# A nanobody against a tail assembly chaperone

The target was a tail assembly chaperone, or possibly one domain of it, and the binder was a 117-residue nanobody.

Target sequence: MFDVTTLSKRYFGLRLTVEADDGKRDIDLEIEPPKLKTMKRLMALSKSGEDENQIDMLTDAMQKLLSKNKSGYKVPRELIEELNFDELQAILEAFLSWIAEVQNQKN

Starting nanobody: QVQLVESGGGLVQAGDSLRLSCAASGREPGILIMGWFRQAPGKERERVASILPGDVFKDYADSVKGRFTISRDNAKRTLYLQMNTLKPEDTAVYYCAASNILSLPYWGQGTQVTVSS

The site was a largely helical surface, where the target's Met39, Met43, Leu58, Phe85 and Leu96 lay among polar residues such as Lys40, Gln89 and Glu93. All structures and binding outcomes here were computed, and none came from an assay.

Each variant was built on the template, the best design up to that point. Swaps always refer to the binder, and numbering is sequential along each chain rather than by an antibody scheme.

## The loops along the target's helices

By the model's reckoning, I31P + L52K bound more weakly than the template. In CDR1, Ile31 had only grazed target Gln89 and Glu93, whereas Leu52 in CDR2 had rested on target Met43 and Leu96. The variant could not be placed with confidence. A charge on that oily patch may have been costly, as may a proline in the loop.

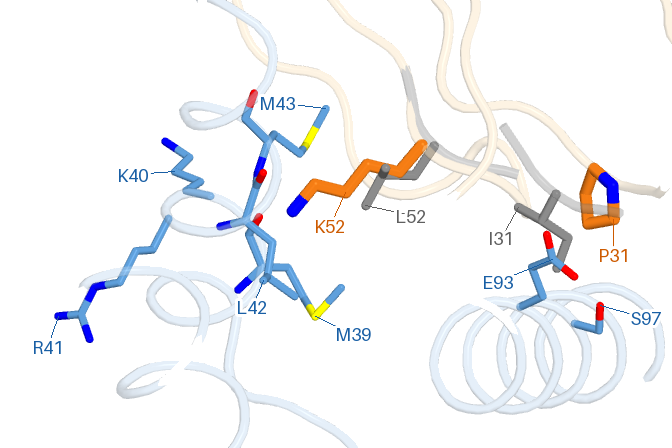
I31P + L52K laid onto the template's pose near target Met43 and Glu93, with old side chains gray, new ones orange and target residues blue. Throughout, dashed lines are the polar contacts of just the one model drawn; the text counts only contacts that most of the models share.

E28T + P53R + L102M was predicted to bind more strongly and became the template. Pro53 had leaned on target Leu96, while Arg53 formed a salt bridge with target Glu93. In CDR3, flexible Met102 kept the leucine's contacts with target Leu58 and Phe85 and also reached Gln89. Position 28 had no lasting contact either way, so the other swaps seemed the likelier contributors.

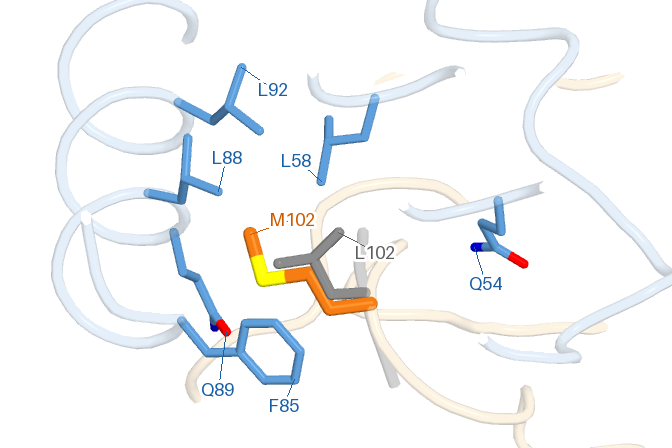
L102M beside target Leu58, Phe85 and Gln89.

My read on F57G + I101L + M102L, from the prediction, was a loss in affinity. Glycine gave up Phe57's packing on target Pro34, Met39 and Ile99, and Leu102 no longer reached target Gln89. Leu101 traded target Leu42 for Ser46. Removing the aromatic ring was a plausible cause, though it was not tested alone.

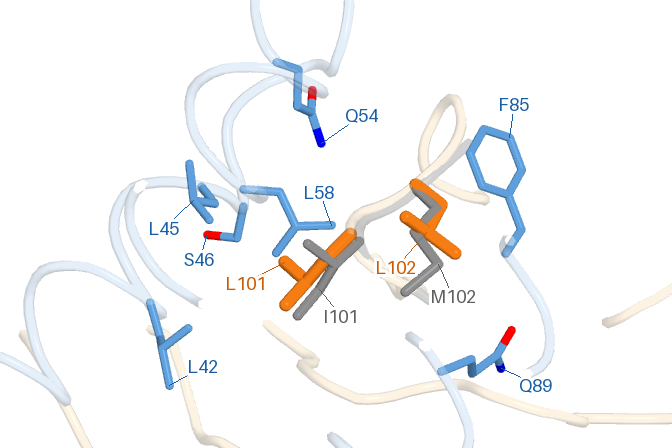
M102L and I101L near target Leu45, Ser46, Leu58 and Phe85.

With G54A + D59T, modelled recognition of the target deteriorated sharply, and no reliable pose emerged. Asp59 had paired with target Lys40 and lain against Met43, and neutral threonine could not keep that salt bridge. Gly54 had skimmed target Ala100, where even a methyl group might have crowded the loop.

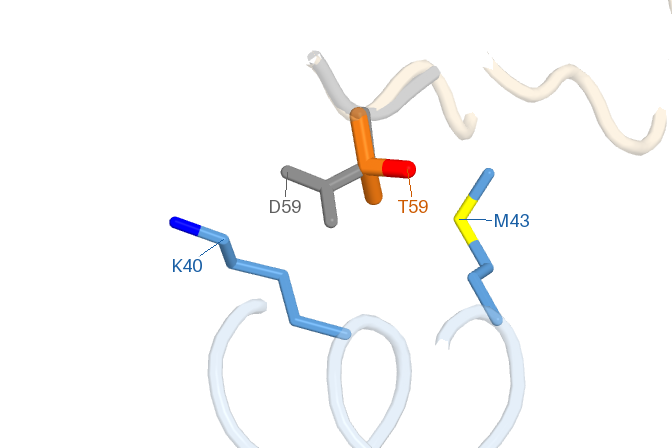
D59T laid onto the template's pose beside target Lys40 and Met43.

Relative to the template, P29L + I101P + S103G made the predicted interaction weaker. Ile101 had contacted target Leu42 and Leu45, with a backbone hydrogen bond to Gln54. Proline, which lacks an amide hydrogen, lost that bond and lay against target Leu58 and Leu92 instead, which may explain the decline. Leu29 and Gly103 made little or no contact.

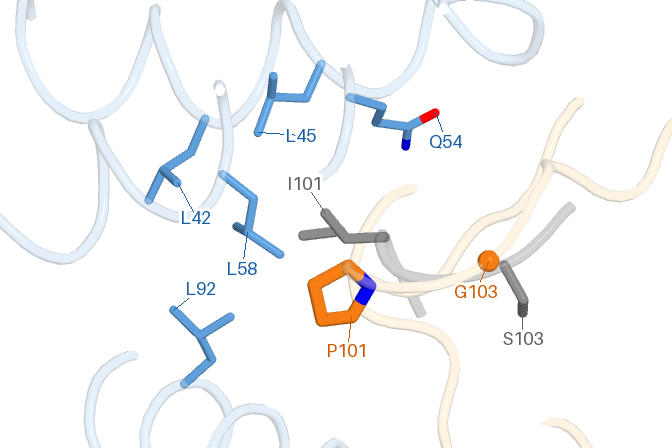
I101P and S103G near target Leu45, Gln54 and Leu58.

## CDR2 and its neighbors around target Met43

The model rated G30L + S50I + R53L a much weaker binder and found no convincing placement. Leucine could not replace Arg53's salt bridge to target Glu93. Gly30 and Ser50 had lightly touched target Gln89 and Met43, respectively, and may have had no room for larger side chains.

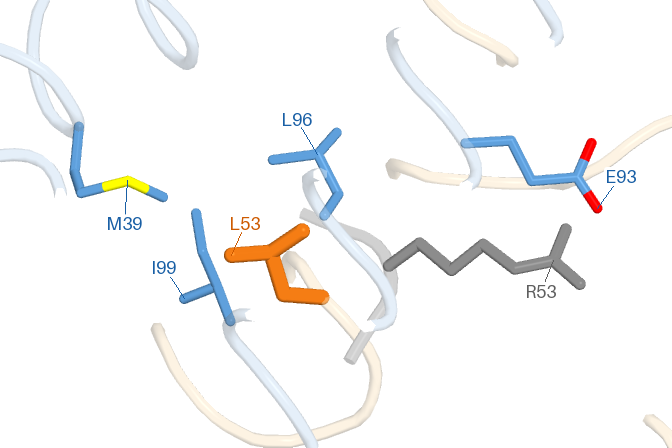
R53L near target Glu93 and Leu96.

I33L + L52P + N100L was expected to show far weaker binding, and its pose was unresolved. Ile33 and Leu52 had both pressed on target Met43, while Asn100 had only brushed target Gln89. Proline may have distorted CDR2 and removed Leu52's cover of target Leu96.

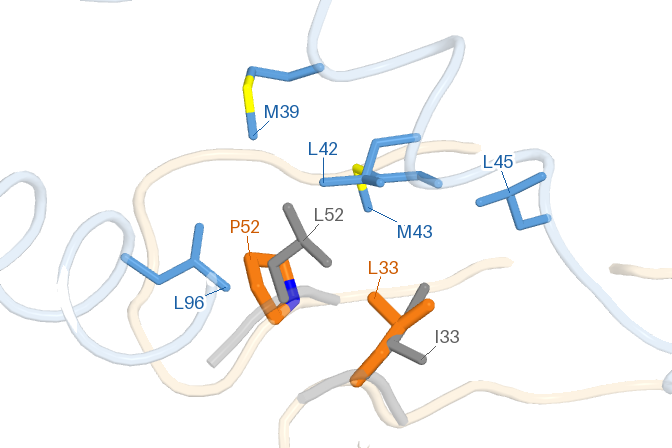
I33L and L52P laid onto the template's pose around target Met43 and Leu96.

For F57T + L104Y, the prediction was a probable loss in affinity. Thr57 touched target Met39 and Met43 but missed Pro34 and Ile99, which the ring had spanned. Tyr104 met target Ser46 where leucine had met Gly49. The binder shifted, and Ile101 exchanged its hydrogen bond to target Gln54 for one to Ser46. The new contacts apparently did not make up for the old.

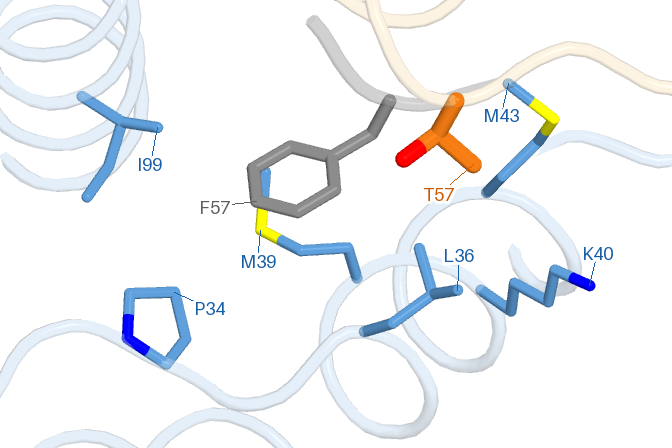
F57T among target Pro34, Met39, Met43 and Ile99.

## CDR3, CDR1 and the flanks of the site

With P29S + I101L, computed recognition improved, and this variant became the template. Leu101 kept the contact with target Leu42 and the backbone bond to Gln54 but left Leu45. Ser29 grazed target Glu93 where proline had grazed Gln89. These contacts did not explain the gain.

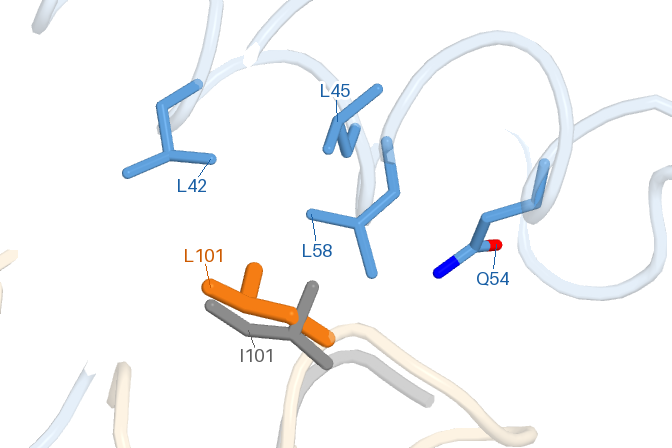
I101L near target Leu42, Leu45 and Gln54.

Against the new template, L32M + I51V weakened the predicted interaction. Met32 added target Leu96 to the leucine's contacts with Leu92 and Glu93, and position 51 stayed marginal to target Met43. However, binder Val56 lost target Ile99 and binder Phe57 lost target Pro34, suggesting that CDR2 sat less well.

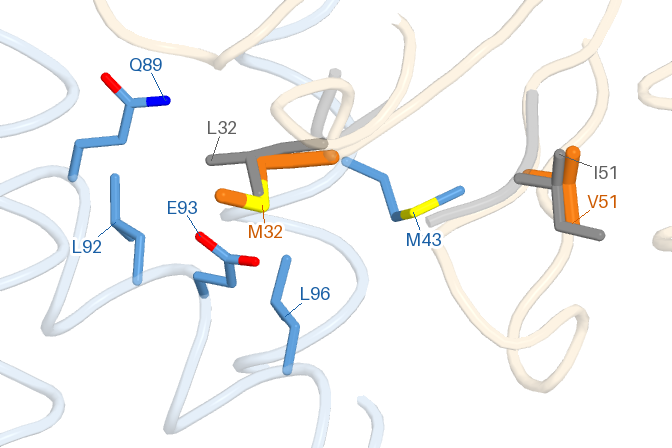
L32M and I51V near target Met43, Leu92, Glu93 and Leu96.

By the model's reckoning, I33F + F57G + L104P was a far weaker binder, with no dependable pose. Phe57 had covered target Pro34, Leu36, Met39 and Ile99, which glycine could not do. Ile33 had met target Met43 and Leu104 had met target Gly49, so the damage could not be assigned to one swap.

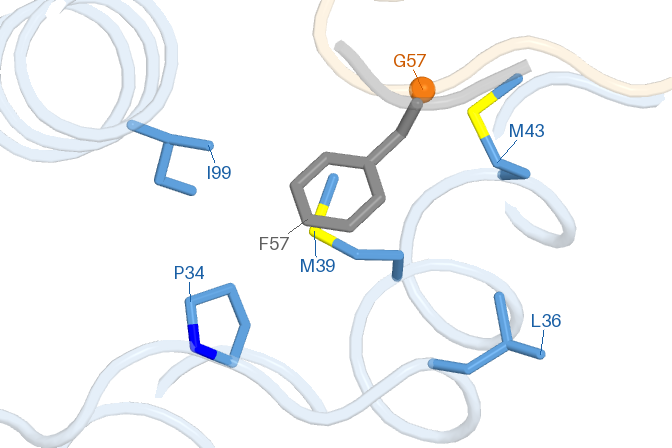
F57G beside target Pro34, Leu36, Met39 and Ile99.

I33V + S99R + M102L was expected to bind less well. Ser99 had no stable contact, while Arg99 hydrogen-bonded to the target backbone at Leu42 and Ala44. Val33 kept target Met43 and added Leu45. But Leu102 lost target Leu88 and Gln89, and binder Leu101 lost both target Leu42 and its bond to Gln54. The arginine may have displaced useful CDR3 contacts.

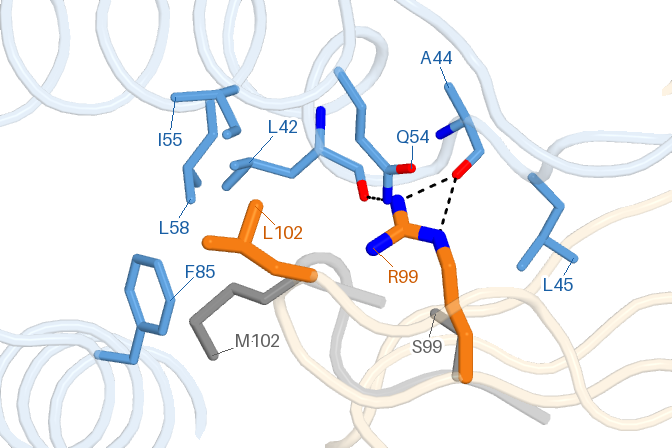
M102L and S99R near target Leu42, Ala44, Leu58 and Phe85.

My read on the modelled G54Q + L101T was a large loss in affinity, and no trustworthy pose was found. Gly54 had sat just within reach of target Leu96 and Ala100, perhaps too close for glutamine. Threonine also offered less nonpolar surface than Leu101 had presented to target Leu42.

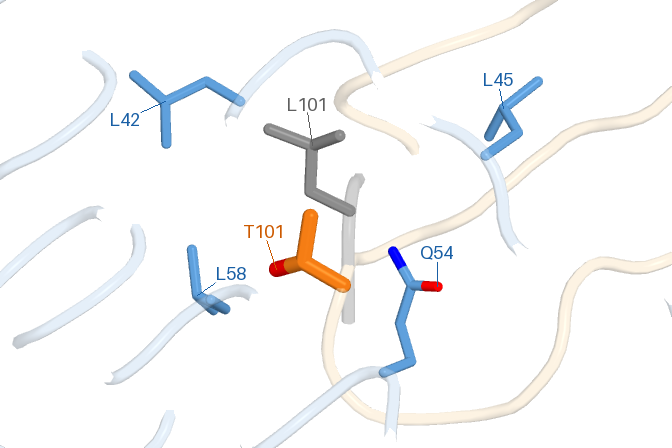
L101T near target Leu42 and Gln54.

With V56T + M102L, predicted recognition fell steeply. Val56 had lain against target Ile99, Ala100 and Gln103, but threonine, similar in shape yet polar, kept only Gln103. Leu102 lost target Ile55, and binder Phe57 lost target Pro34. Nonpolar packing at both ends of the site had thinned, which probably mattered.

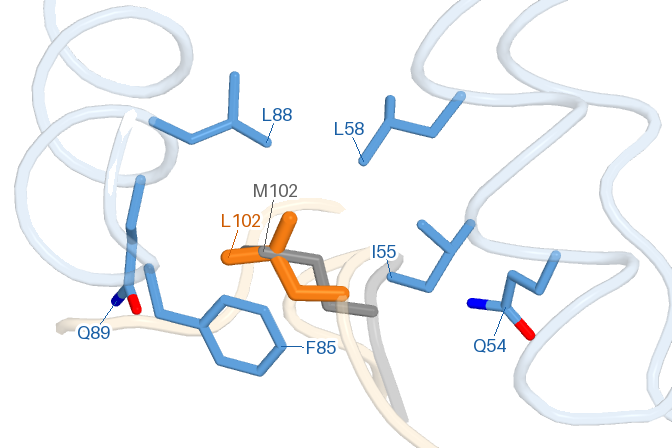
M102L among target Ile55, Leu58, Phe85 and Leu88.

## Positions 50 to 59 and the adjoining CDR1

Relative to the template, L32Q + S50R + G54F made the computed interaction much weaker and left the pose uncertain. Polar glutamine replaced a leucine that had rested on target Leu92 and Glu93. Bulky residues replaced Ser50 and Gly54, near target Met43 and Ala100, respectively, and crowding was again plausible.

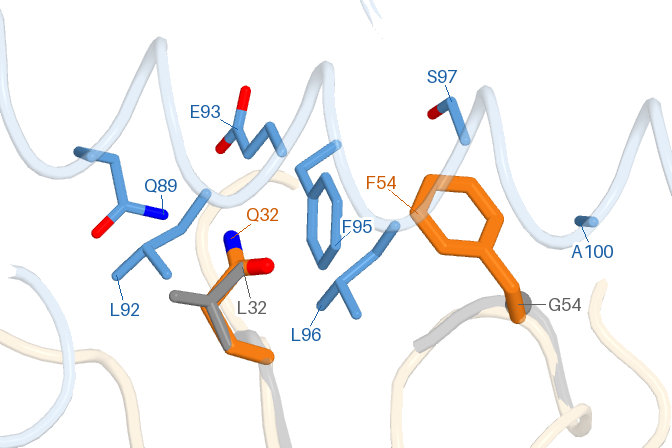
L32Q and G54F laid onto the template's pose near target Leu92, Leu96 and Ala100.

The model rated I33F + S50G + K58T a stronger binder, and it became the template. Phe33 kept target Met43 and added Ser46, while positions 50 and 58 still only brushed Met43. The binder's framework Arg47 gained hydrogen bonds to target Ser46 and the Met43 backbone, although Phe57 and Leu101 shed some packing. Gly50 may have made room for Phe33 and Arg47. I33F had fared badly alongside F57G + L104P, so its companions evidently mattered.

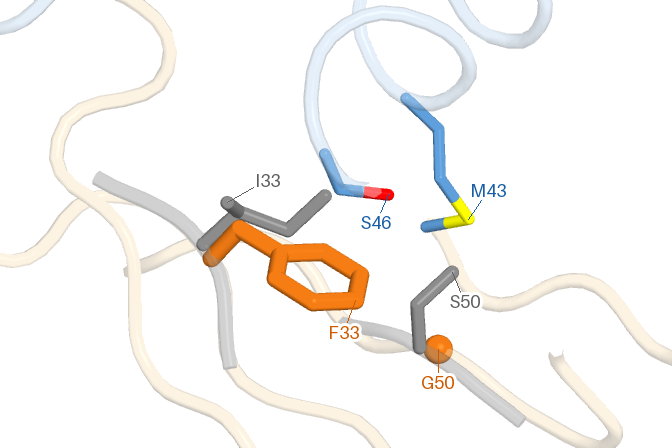
I33F and S50G beside target Met43 and Ser46.

F33L + G50L + D59L was expected to bind far more weakly and could not be positioned reliably. It removed the ring lying on target Met43 and Ser46, added bulk at position 50, and took away the charge paired with target Lys40. Any of these could have contributed.

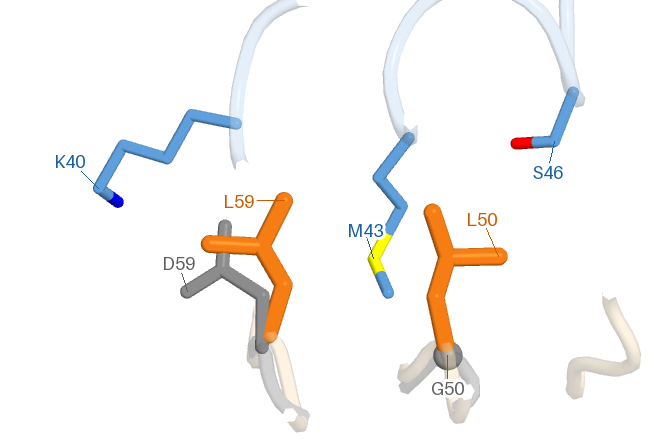
D59L and G50L laid onto the template's pose near target Lys40, Met43 and Ser46.

## The interface as a whole

The best design carried E28T + P29S + I33F + S50G + P53R + K58T + I101L + L102M. It was predicted to bind far better than the starting nanobody, with moderate confidence in its interface.

Final nanobody: QVQLVESGGGLVQAGDSLRLSCAASGRTSGILFMGWFRQAPGKERERVAGILRGDVFTDYADSVKGRFTISRDNAKRTLYLQMNTLKPEDTAVYYCAASNLMSLPYWGQGTQVTVSS

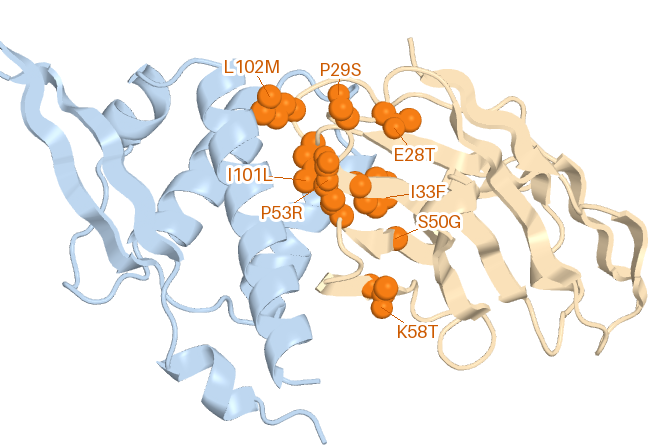
The whole final complex, with the target pale blue, the binder pale orange and side chains that differ from the start as orange spheres.

Because swaps always came in groups, the preferences at single positions remain inferences. The predictions favored nonpolar cover of target Met43 and its surroundings by binder Phe33, Leu52 and Phe57, with Leu32 and Val56 along the target's Leu92–Gln103 stretch. They favored complementary charges on either side: binder Arg53 for target Glu93 and binder Asp59 for target Lys40. Binder Arg47 added hydrogen bonds near the center. In CDR3, the preferred arrangement had Leu101 with its backbone bond to target Gln54, and flexible Met102 against target Leu58, Phe85, Leu88 and Gln89.

The predictions disfavored variants that enlarged binder positions 50 or 54, removed the ring at 57, neutralized either salt bridge or returned 102 to leucine. The same held for those with proline at 52 or 101, or a polar side chain at 32, 52, 56 or 101. New contacts were not enough when established ones were lost elsewhere.